Reshaping a nanobody against a bacterial ArsR-type protein

The surface this nanobody covers is mostly helical and belongs to a bacterial HTH ArsR-type domain-containing protein. Leucines along one helix offer a greasy strip bordered by charged and polar side chains, and a second patch lies nearer the start of the chain. All structures and binding effects described here come from computation, not from measurement.

Target sequence: MHAQVCSVLSNAKRLEIIGLLREGEKTAGDLTKEMGIPKANVSQQLTVLRDKGILTSRREGRRIYYRLSFPKMLKAYDLLRQVLLERLQEQGDAAALIRGKSHE

Starting nanobody: QVKLQESGGGLVQPGESLTLSCAVSVRTFTDYLMGWYRQAPGKQREMVASILANGKTKYLDSVKGRFTVSRDNTKNTVKLQMNSLKPEDTAIYYCNAVGLKGLLPVPYWGQGTQVTVSS

Here is the predicted structure of the unmutated complex.
């Protein structure tokens, strides 16, 4: 149901995981390095996404690899990103609009 | 990591042209809203031009018709063609990328390239 998809779309860390899996499967360790947050947090998000059926996993030796269950999810993800970036562009100086929070 | 490197700045006479280029080191270039900003001494940084992955552009009113932003999504480059340059265009020009970390917009900056239009 779309409630599960909406839950994914409303969580920044889950969206980041979906984007990182575009090119193929990754381990929790890979994702932890790329996301720069504690491994326990990554593992928690992966468990939620797998329980919701958004990700699947496979074991290869000592490692667990995660992948998107439905690659078409990337189309929804990409459309959302496009909408958000378009809104930022239309509001003018996108970098200045971000200054009110954190400038990295 | 996102790394941006500008080039093409220099000293020119009024009415001349310059092309700025920005090489972007990222995994997925089409994930980013790209832009050019400038800052003259003692002034606030201002957006000059921006371009979405689909090619939609936005310009500062004072440069419309003189400047053209473009991007090559296969070479991960952004260019700013600056025609009919005026002394008031003198500034450090910065390449900018805005991406999304989840839903959070995150800006990235190059080190800048100087453009000087003498009188």
């Amino acid at each position: 149901m779309h409630a599960q998809v909406c839950s994914v779309l409303s969580n920044a860390k889950r969206l980041e995981i979906i984007g990182l899996l575009r090119e193929g499967e990754k381990t929790a360790g890979d994702l932890t390095k790329e996301m720069g947050i504690p491994k326990a947090n990554v593992s928690q998000q992966l468990t939620v996404l797998r329980d919701k059926g958004i990700l699947t996993s496979r074991r290869e030796g000592r490692r667990i690899y995660y992948r998107l269950s439905f690659p078409k999810m990337l189309k929804a993800y990409d459309l959302l990103r496009q909408v958000l970036l378009e809104r930022l562009q239309e509001q003018g100086d996108a970098a200045a609009l971000i200054r009110g929070k954190s400038h990295e | 990591q996102v790394k941006l490197q500008e080039s093409g700045g220099g000293l020119v006479q009024p009415g001349e042209s310059l092309t700025l280029s920005c090489a972007v080191s990222v995994r997925t270039f089409t994930d980013y809203l790209m832009g050019w900003y400038r800052q003259a001494p003692g002034k606030q940084r201002e957006m000059v031009a921006s371009i979405l992955a689909n090619g939609k552009t936005k310009y500062l009113d004072s440069v419309k018709g003189r400047f053209t932003v473009s991007r090559d999504n296969t070479k991960n480059t952004v260019k700013l063609q600056m025609n009919s340059l005026k002394p008031e265009d003198t500034a450090i020009y910065y390449c900018n990328a805005v991406g999304l970390k989840g839903l959070l917009p995150v800006p990235y900056w190059g080190q800048g390239t100087q453009v000087t239009v003498s009188s």

Residues are numbered sequentially along each chain, with no antibody numbering scheme. In the starting model, the binder's CDR1 forms salt bridges from Arg27 to target Glu34 and from Asp31 to target Arg81. CDR2 gathers around target Gln89, with binder Leu52 against target Leu85, Glu86 and Gln89, and binder Lys56 paired with target Glu90. In CDR3, Leu100 and Pro105 cover target Leu84, Leu85 and Leu88, while Lys101 and Leu103 reach target Glu16, Met35 and Leu15. Each step is compared with the working design, meaning the best one so far, which is initially this starting sequence.

1. Adding L103M to the binder should make binding no different. Leu103 in CDR3 rests against target Leu15, and the longer, more flexible methionine keeps that contact while also reaching Leu84. Both side chains suit a hydrophobic patch, but the extra reach brings no clear benefit here, and the working design is unchanged.

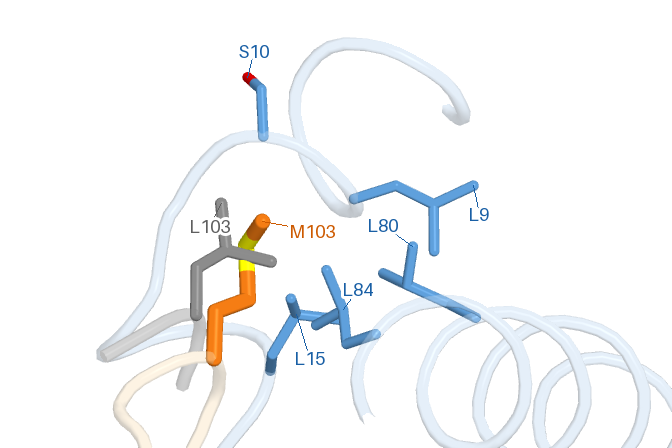
L103M is shown near target Leu15, Leu80 and Leu84, with the old side chain in gray, the new one in orange and the target's residues in blue. The close-ups each come from a single predicted structure, whose polar contacts are dashed; the discussion ignores those that don't recur across predictions.

2. Of the working design and the L104E variant, neither is predicted to be the better binder. This CDR3 position has no lasting contact with the target as either leucine or glutamate. That probably explains why it tolerates a switch from a greasy side chain to a charged one. The working design keeps its leucine.

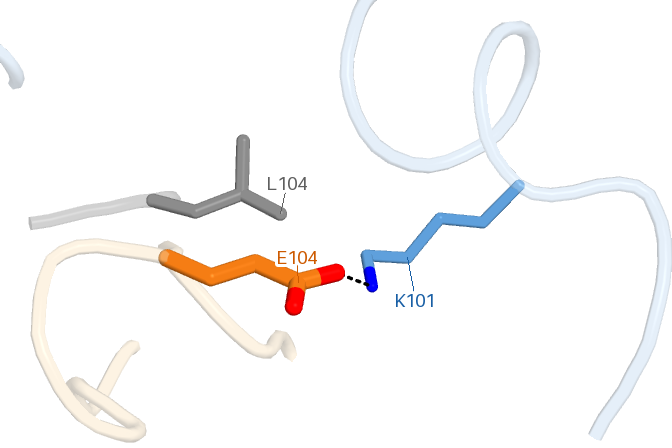
L104E is shown with target Lys101.

3. Consider Y32N with P107V, a pair that tends to leave predicted binding alone. In CDR1, Tyr32 only grazes target Leu85, and asparagine gives up that touch. In CDR3, valine meets target Ala95 and Ile98, where proline had no stable partner. Elsewhere, the backbone of binder Gly102 gains a hydrogen bond to target Arg81, and binder Leu103 settles against target Leu80 and Arg81. These additions bring no net advantage, so the pair is set aside.

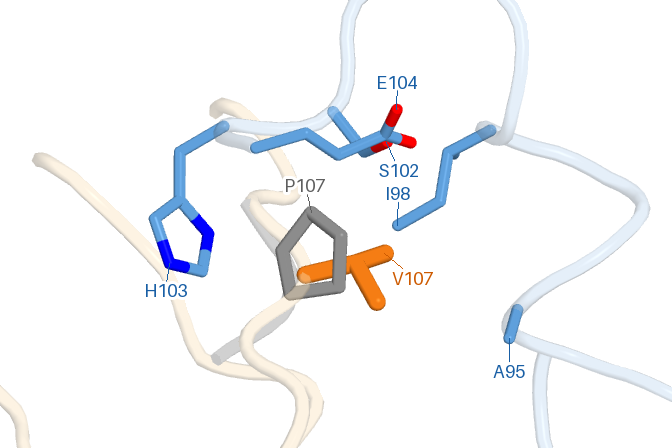
P107V is shown with target Ala95, Ile98 and residues 102 to 104.

4. The predicted effect of D31A with I51L on binding is strongly negative. Asp31 in CDR1 lies against target Arg81 and forms a salt bridge with it, although it also sits near the like-charged Asp78. Ile51 in CDR2 only brushes target Gln89. The variant cannot be placed reliably on the target, so its contacts are unknown. Losing the salt bridge is a plausible cause, but the altered branching at position 51 could also disturb CDR2. Both replacements are discarded.

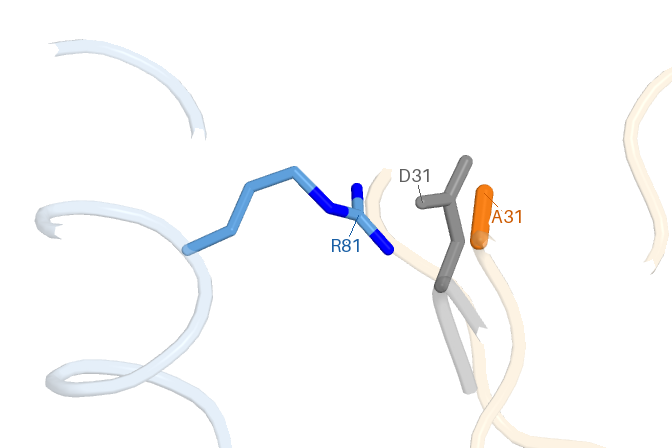
D31A is shown with target Arg81.

5. Adding Y32L and P107A should leave binding about where it is. Leucine at binder position 32 skims target Leu85 much as tyrosine does, and the small alanine at 107 picks up target Ile98. Binder Gly102 again bonds through its backbone to target Arg81, and binder Leu103 reaches target Leu80. As in step 3, the added contacts do not translate into a gain, and the working design stands.

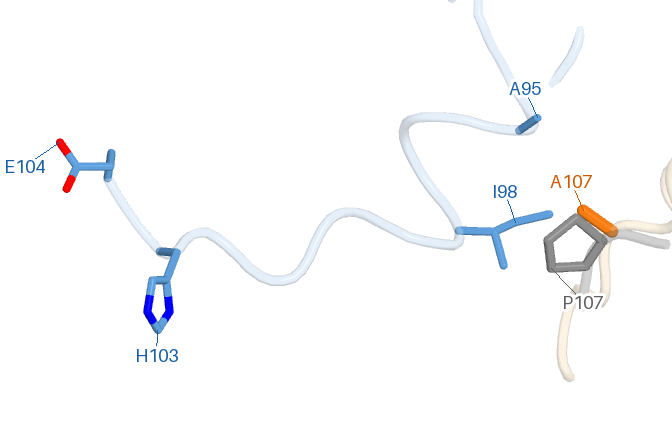
P107A is shown with target Ala95, Ile98, His103 and Glu104.

6. Between the working design and the P107H variant, the prediction favors neither. Histidine, like the proline it replaces, finds no consistent partner on the target. The result suggests that CDR3 does not depend on proline's rigid ring here, but it gives no reason to adopt the replacement.

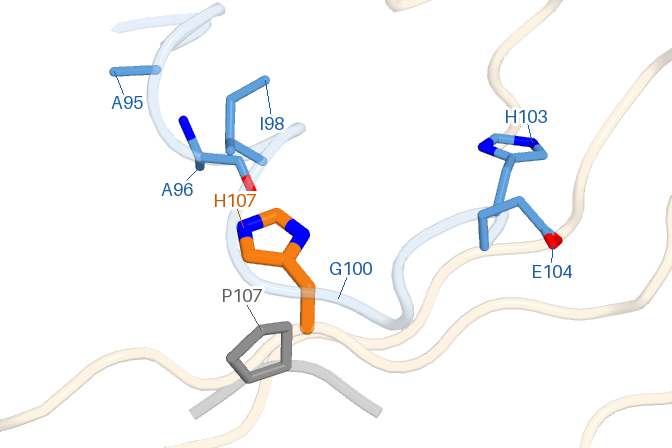
P107H is shown with target Ala95, Ala96, Ile98 and His103.

7. Take P107F, which is expected to leave binding much the same. Unlike proline, the phenylalanine ring leans on target Ala96 and Arg99, near the end of the chain. Aromatic rings can lie well against arginine, but this contact may be too peripheral to matter. Pro107 stays.

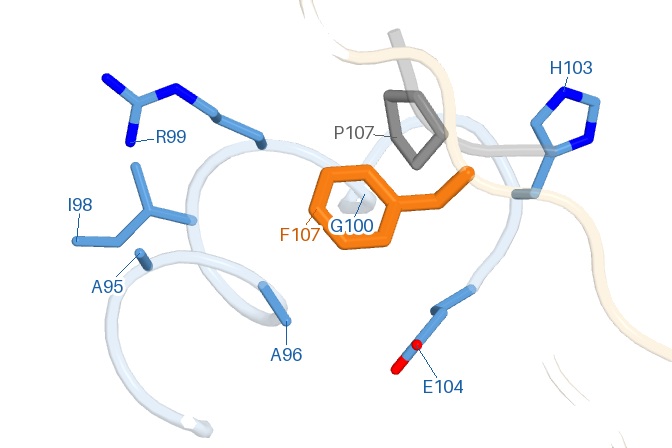
P107F is shown with target Ala95, Ala96, Ile98 and Arg99.

8. The computed effect of Y32I on binding is neutral. Isoleucine makes the same glancing contact with target Leu85 as tyrosine. Binder Gly102 gains its backbone bond to target Arg81, and binder Leu103 meets target Leu80 and Arg81. These shifts have now accompanied several replacements without improving the outcome, so they may reflect play in the modelled loop. Tyr32 is retained.

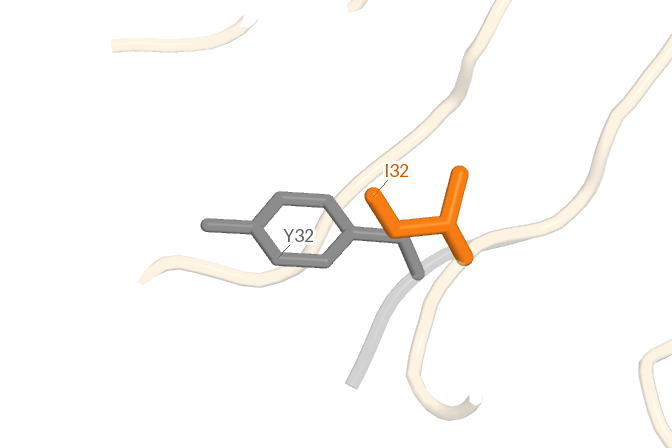
Y32I is shown with no target residue close enough to be drawn.

9. Introducing N54S and P107N should make little difference to binding. Serine loses the faint contact that Asn54 in CDR2 has with target Glu86. The new Asn107 hydrogen-bonds to the backbone of target Ala95 and rests against Ala95 and Ile98, and the contacts of binder Gly102 with target Arg81 and binder Leu103 with target Leu80 recur. Position 107 appears indifferent to small, aromatic and polar side chains alike. Neither replacement is kept.

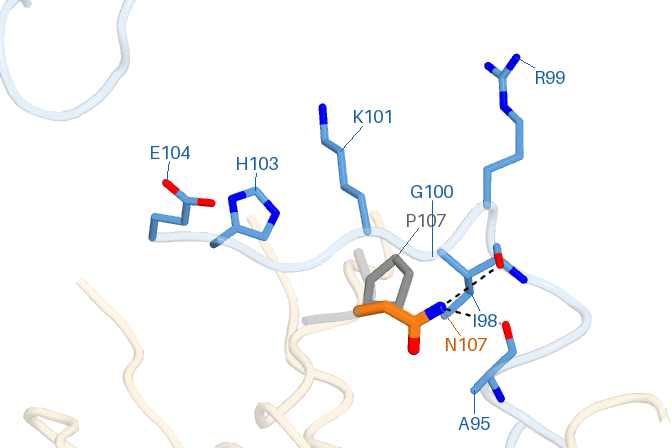
P107N is shown with target Ala95, Ile98 and Arg99.

10. Of the working design and the L103Y variant, neither comes out ahead in predicted binding. Where leucine meets only target Leu15, tyrosine spreads across Ser10, Leu15, Leu80 and Leu84 and hydrogen-bonds to the backbone of Leu9. The patch evidently has room for a ring, though the contacts do not explain why filling it brings no gain. Leucine remains.

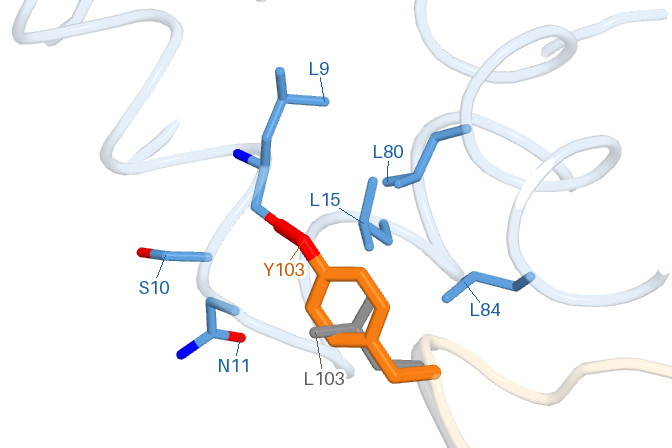
L103Y is shown with target Leu9, Ser10, Leu15, Leu80 and Leu84.

11. Consider G102R with V106Y, which together tend to leave modelled binding unchanged. Gly102 in CDR3 makes only fleeting contact with target Ala12, Leu15 and Glu16. Arginine lies against Ala12, forms a salt bridge with Glu16 and bonds to the Met35 backbone. However, binder Lys101 loses its own contact with target Glu16, so one basic residue may simply be standing in for another. Position 106 stays clear of the target as either valine or tyrosine. The pair is not carried forward.

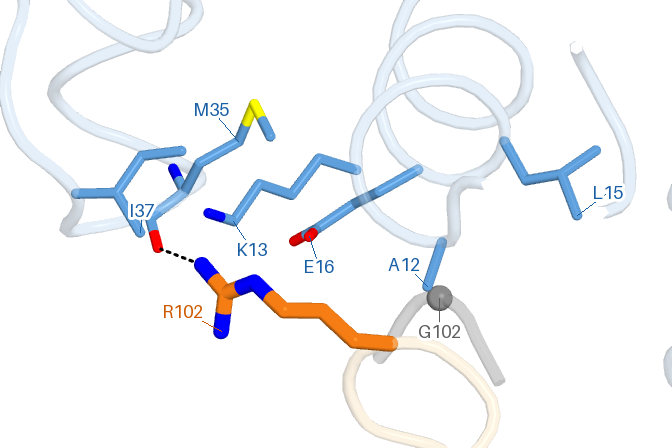
G102R is shown with target Ala12, Leu15, Glu16 and Met35.

12. The effect of S50E, L52Y and Y108V on predicted binding is sharply negative. In CDR2, Ser50 hydrogen-bonds to target Gln89, and Leu52 fits against target Leu85, Glu86 and Gln89. Tyr108 in CDR3 has no regular contact. The variant yields no trustworthy bound arrangement. Larger side chains at 50 and 52 may crowd Gln89, and the glutamate adds negative charge near an acidic stretch of the target, but the replacements cannot be judged separately. All are dropped.

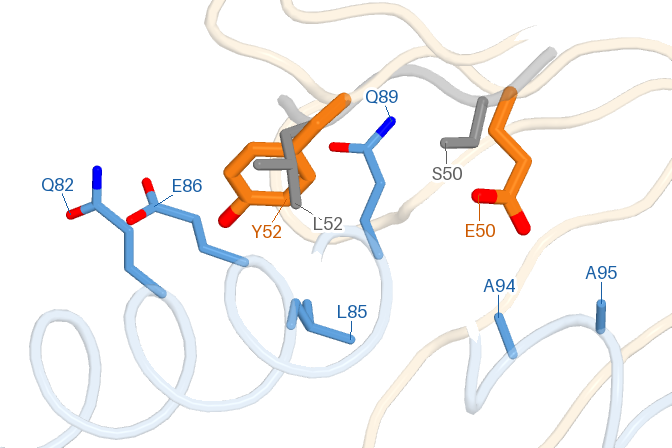
L52Y and S50E are shown with target Leu85, Glu86 and Gln89.

13. Adding Y108T by itself should not change binding appreciably. Neither tyrosine nor threonine holds a contact with the target. Since the ring seems dispensable, the CDR2 replacements become the likelier source of the loss in step 12, although valine at 108 has not been tested alone. The working design is still the starting sequence.

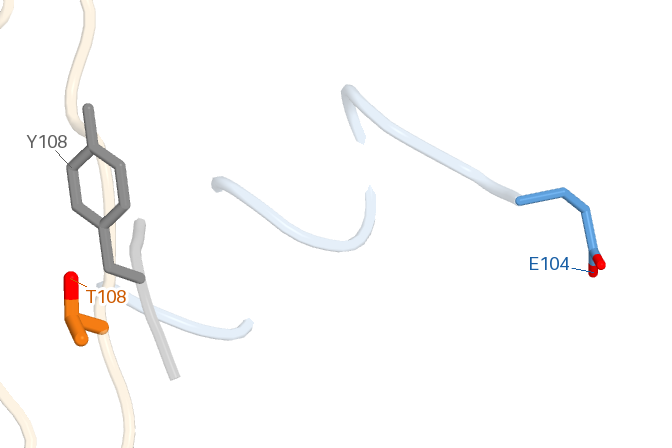
Y108T is shown with target Glu104.

14. Of the working design and the variant carrying L52S, K101R and G102F, the better predicted binder is the variant. In CDR2, Ser52 trades leucine's contacts with target Leu85 and Gln89 for a hydrogen bond to Glu86. Binder Asn54 gains hydrogen bonds to target Gln82 and Glu86, and binder Leu33 takes up target Leu85. In CDR3, Arg101 keeps lysine's bond to the backbone of target Met35 but leaves Glu16. Phe102, in place of a glycine that scarcely met the target, nestles among target Ala12, Lys13, Glu16, Met35 and Ile37 and bonds to Glu16 through its backbone. A ring may suit the nonpolar parts of this patch better than the arginine of step 11, and serine suits an acidic neighbor, but no single replacement can be credited. All three enter the working design.

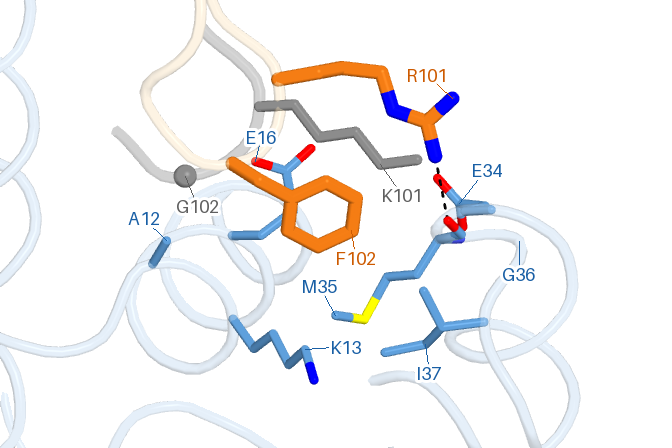
G102F and K101R are shown with target Ala12, Lys13, Glu16, Met35 and Ile37.

15. Now consider L103M on this background, where it tends to improve predicted binding. Binder Leu103 here contacts target Ala12, Leu15 and Leu84, and methionine keeps these while extending to Leu80 and Arg81. Binder Lys56 gains contact with target Gln89, and binder Asp31 is no longer close to the like-charged target Asp78, while binder Arg27 and Leu33 lose target Glu23 and Leu85, respectively. The same replacement was neutral in step 1, so its value depends on context. Perhaps the altered residues next door position the loop so that methionine's reach becomes useful. Met103 joins the working design.

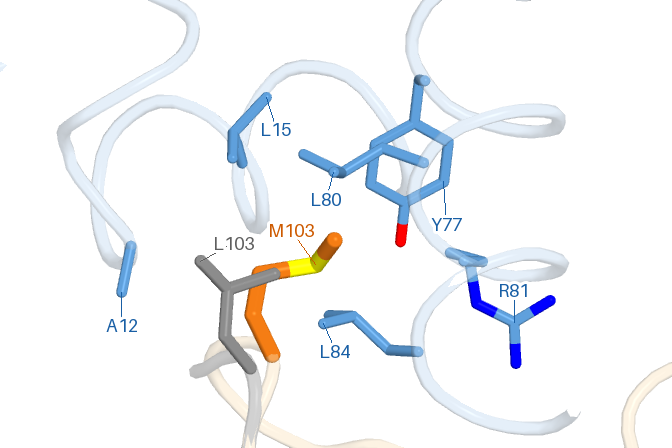
L103M is shown with target Ala12, Leu15, Leu80, Arg81 and Leu84.

16. The modelled effect of N54R with V98L on binding is neutral. Binder Asn54, only lightly in touch with target Glu86 in the current model, becomes an arginine that forms a salt bridge with it and lies against Gln82. In CDR3, leucine at 98 exchanges valine's contact with target Leu88 for Leu85 and Ala94. The peripheral shifts of step 15 reverse, including the return of binder Asp31 toward target Asp78. Gains and losses may cancel, and an exposed salt bridge is often worth little. Neither replacement is adopted.

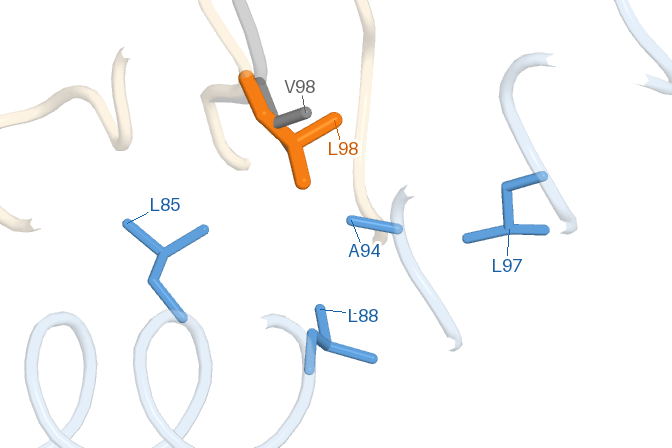
V98L is shown with target Leu85, Leu88, Ala94 and Leu97.

17. Adding T28Y and L104E should make binding tighter. Thr28 in CDR1 has no sustained contact, whereas tyrosine lies against target Arg22 and Glu23, whose long side chains offer a surface for the ring. Binder Arg27 regains target Glu23, and binder Asp31 adds a salt bridge to target Arg22, despite again lying near Asp78. Position 104 remains out of contact and its replacement was neutral in step 2, which points toward Tyr28, though that replacement is never tested alone. Both are carried forward.

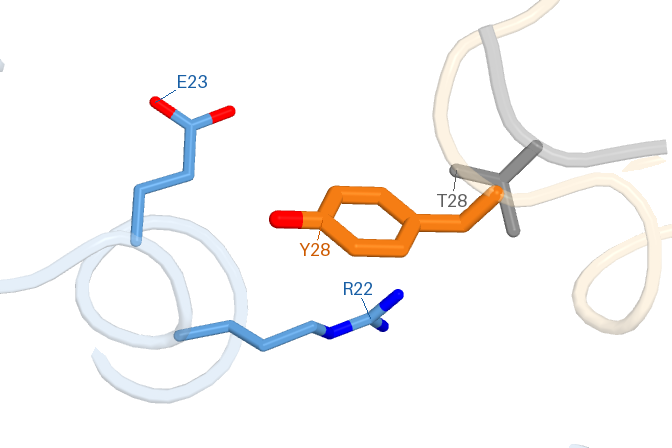
T28Y is shown with target Arg22 and Glu23.

The best design overall carries T28Y, L52S, K101R, G102F, L103M and L104E. It is predicted to bind far better than the starting nanobody, and its interface is modelled with confidence.

Final nanobody: QVKLQESGGGLVQPGESLTLSCAVSVRYFTDYLMGWYRQAPGKQREMVASISANGKTKYLDSVKGRFTVSRDNTKNTVKLQMNSLKPEDTAIYYCNAVGLRFMEPVPYWGQGTQVTVSS

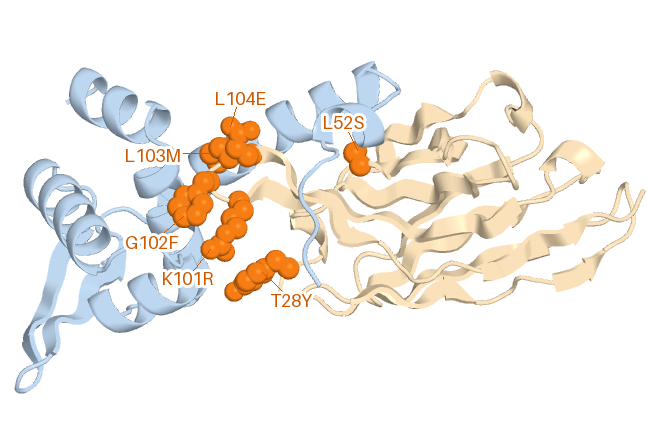
The whole final complex is shown with the target in pale blue, the binder in pale orange and the side chains that differ from the start as orange spheres.

For this target, the predictions favor a hydrophobic CDR3 flanked by polar contacts. Binder Leu100 and Pro105 cover the strip formed by target Leu84, Leu85 and Leu88. An aromatic ring at binder position 102 fits beside target Ala12, Lys13, Glu16 and Met35, with a basic residue at 101 bonding to the target backbone. In that setting, a flexible methionine at 103 suits target Leu15, Leu80 and Leu84.

In CDR1, the favored arrangement has an aspartate at 31 between target Arg22 and Arg81, a tyrosine at 28 against target Arg22 and Glu23, and an arginine at 27 paired with target Glu23. In CDR2, it has small polar residues at 50, 52 and 54 near target Gln89 and Glu86, and a lysine at 56 for target Glu90.

The predictions argue against removing Asp31 or putting bulky or acidic residues at binder positions 50 and 52, though both warnings come from combined replacements. Changes at binder positions 32, 104, 106, 107 and 108 show no predicted benefit of their own, even when they add contacts.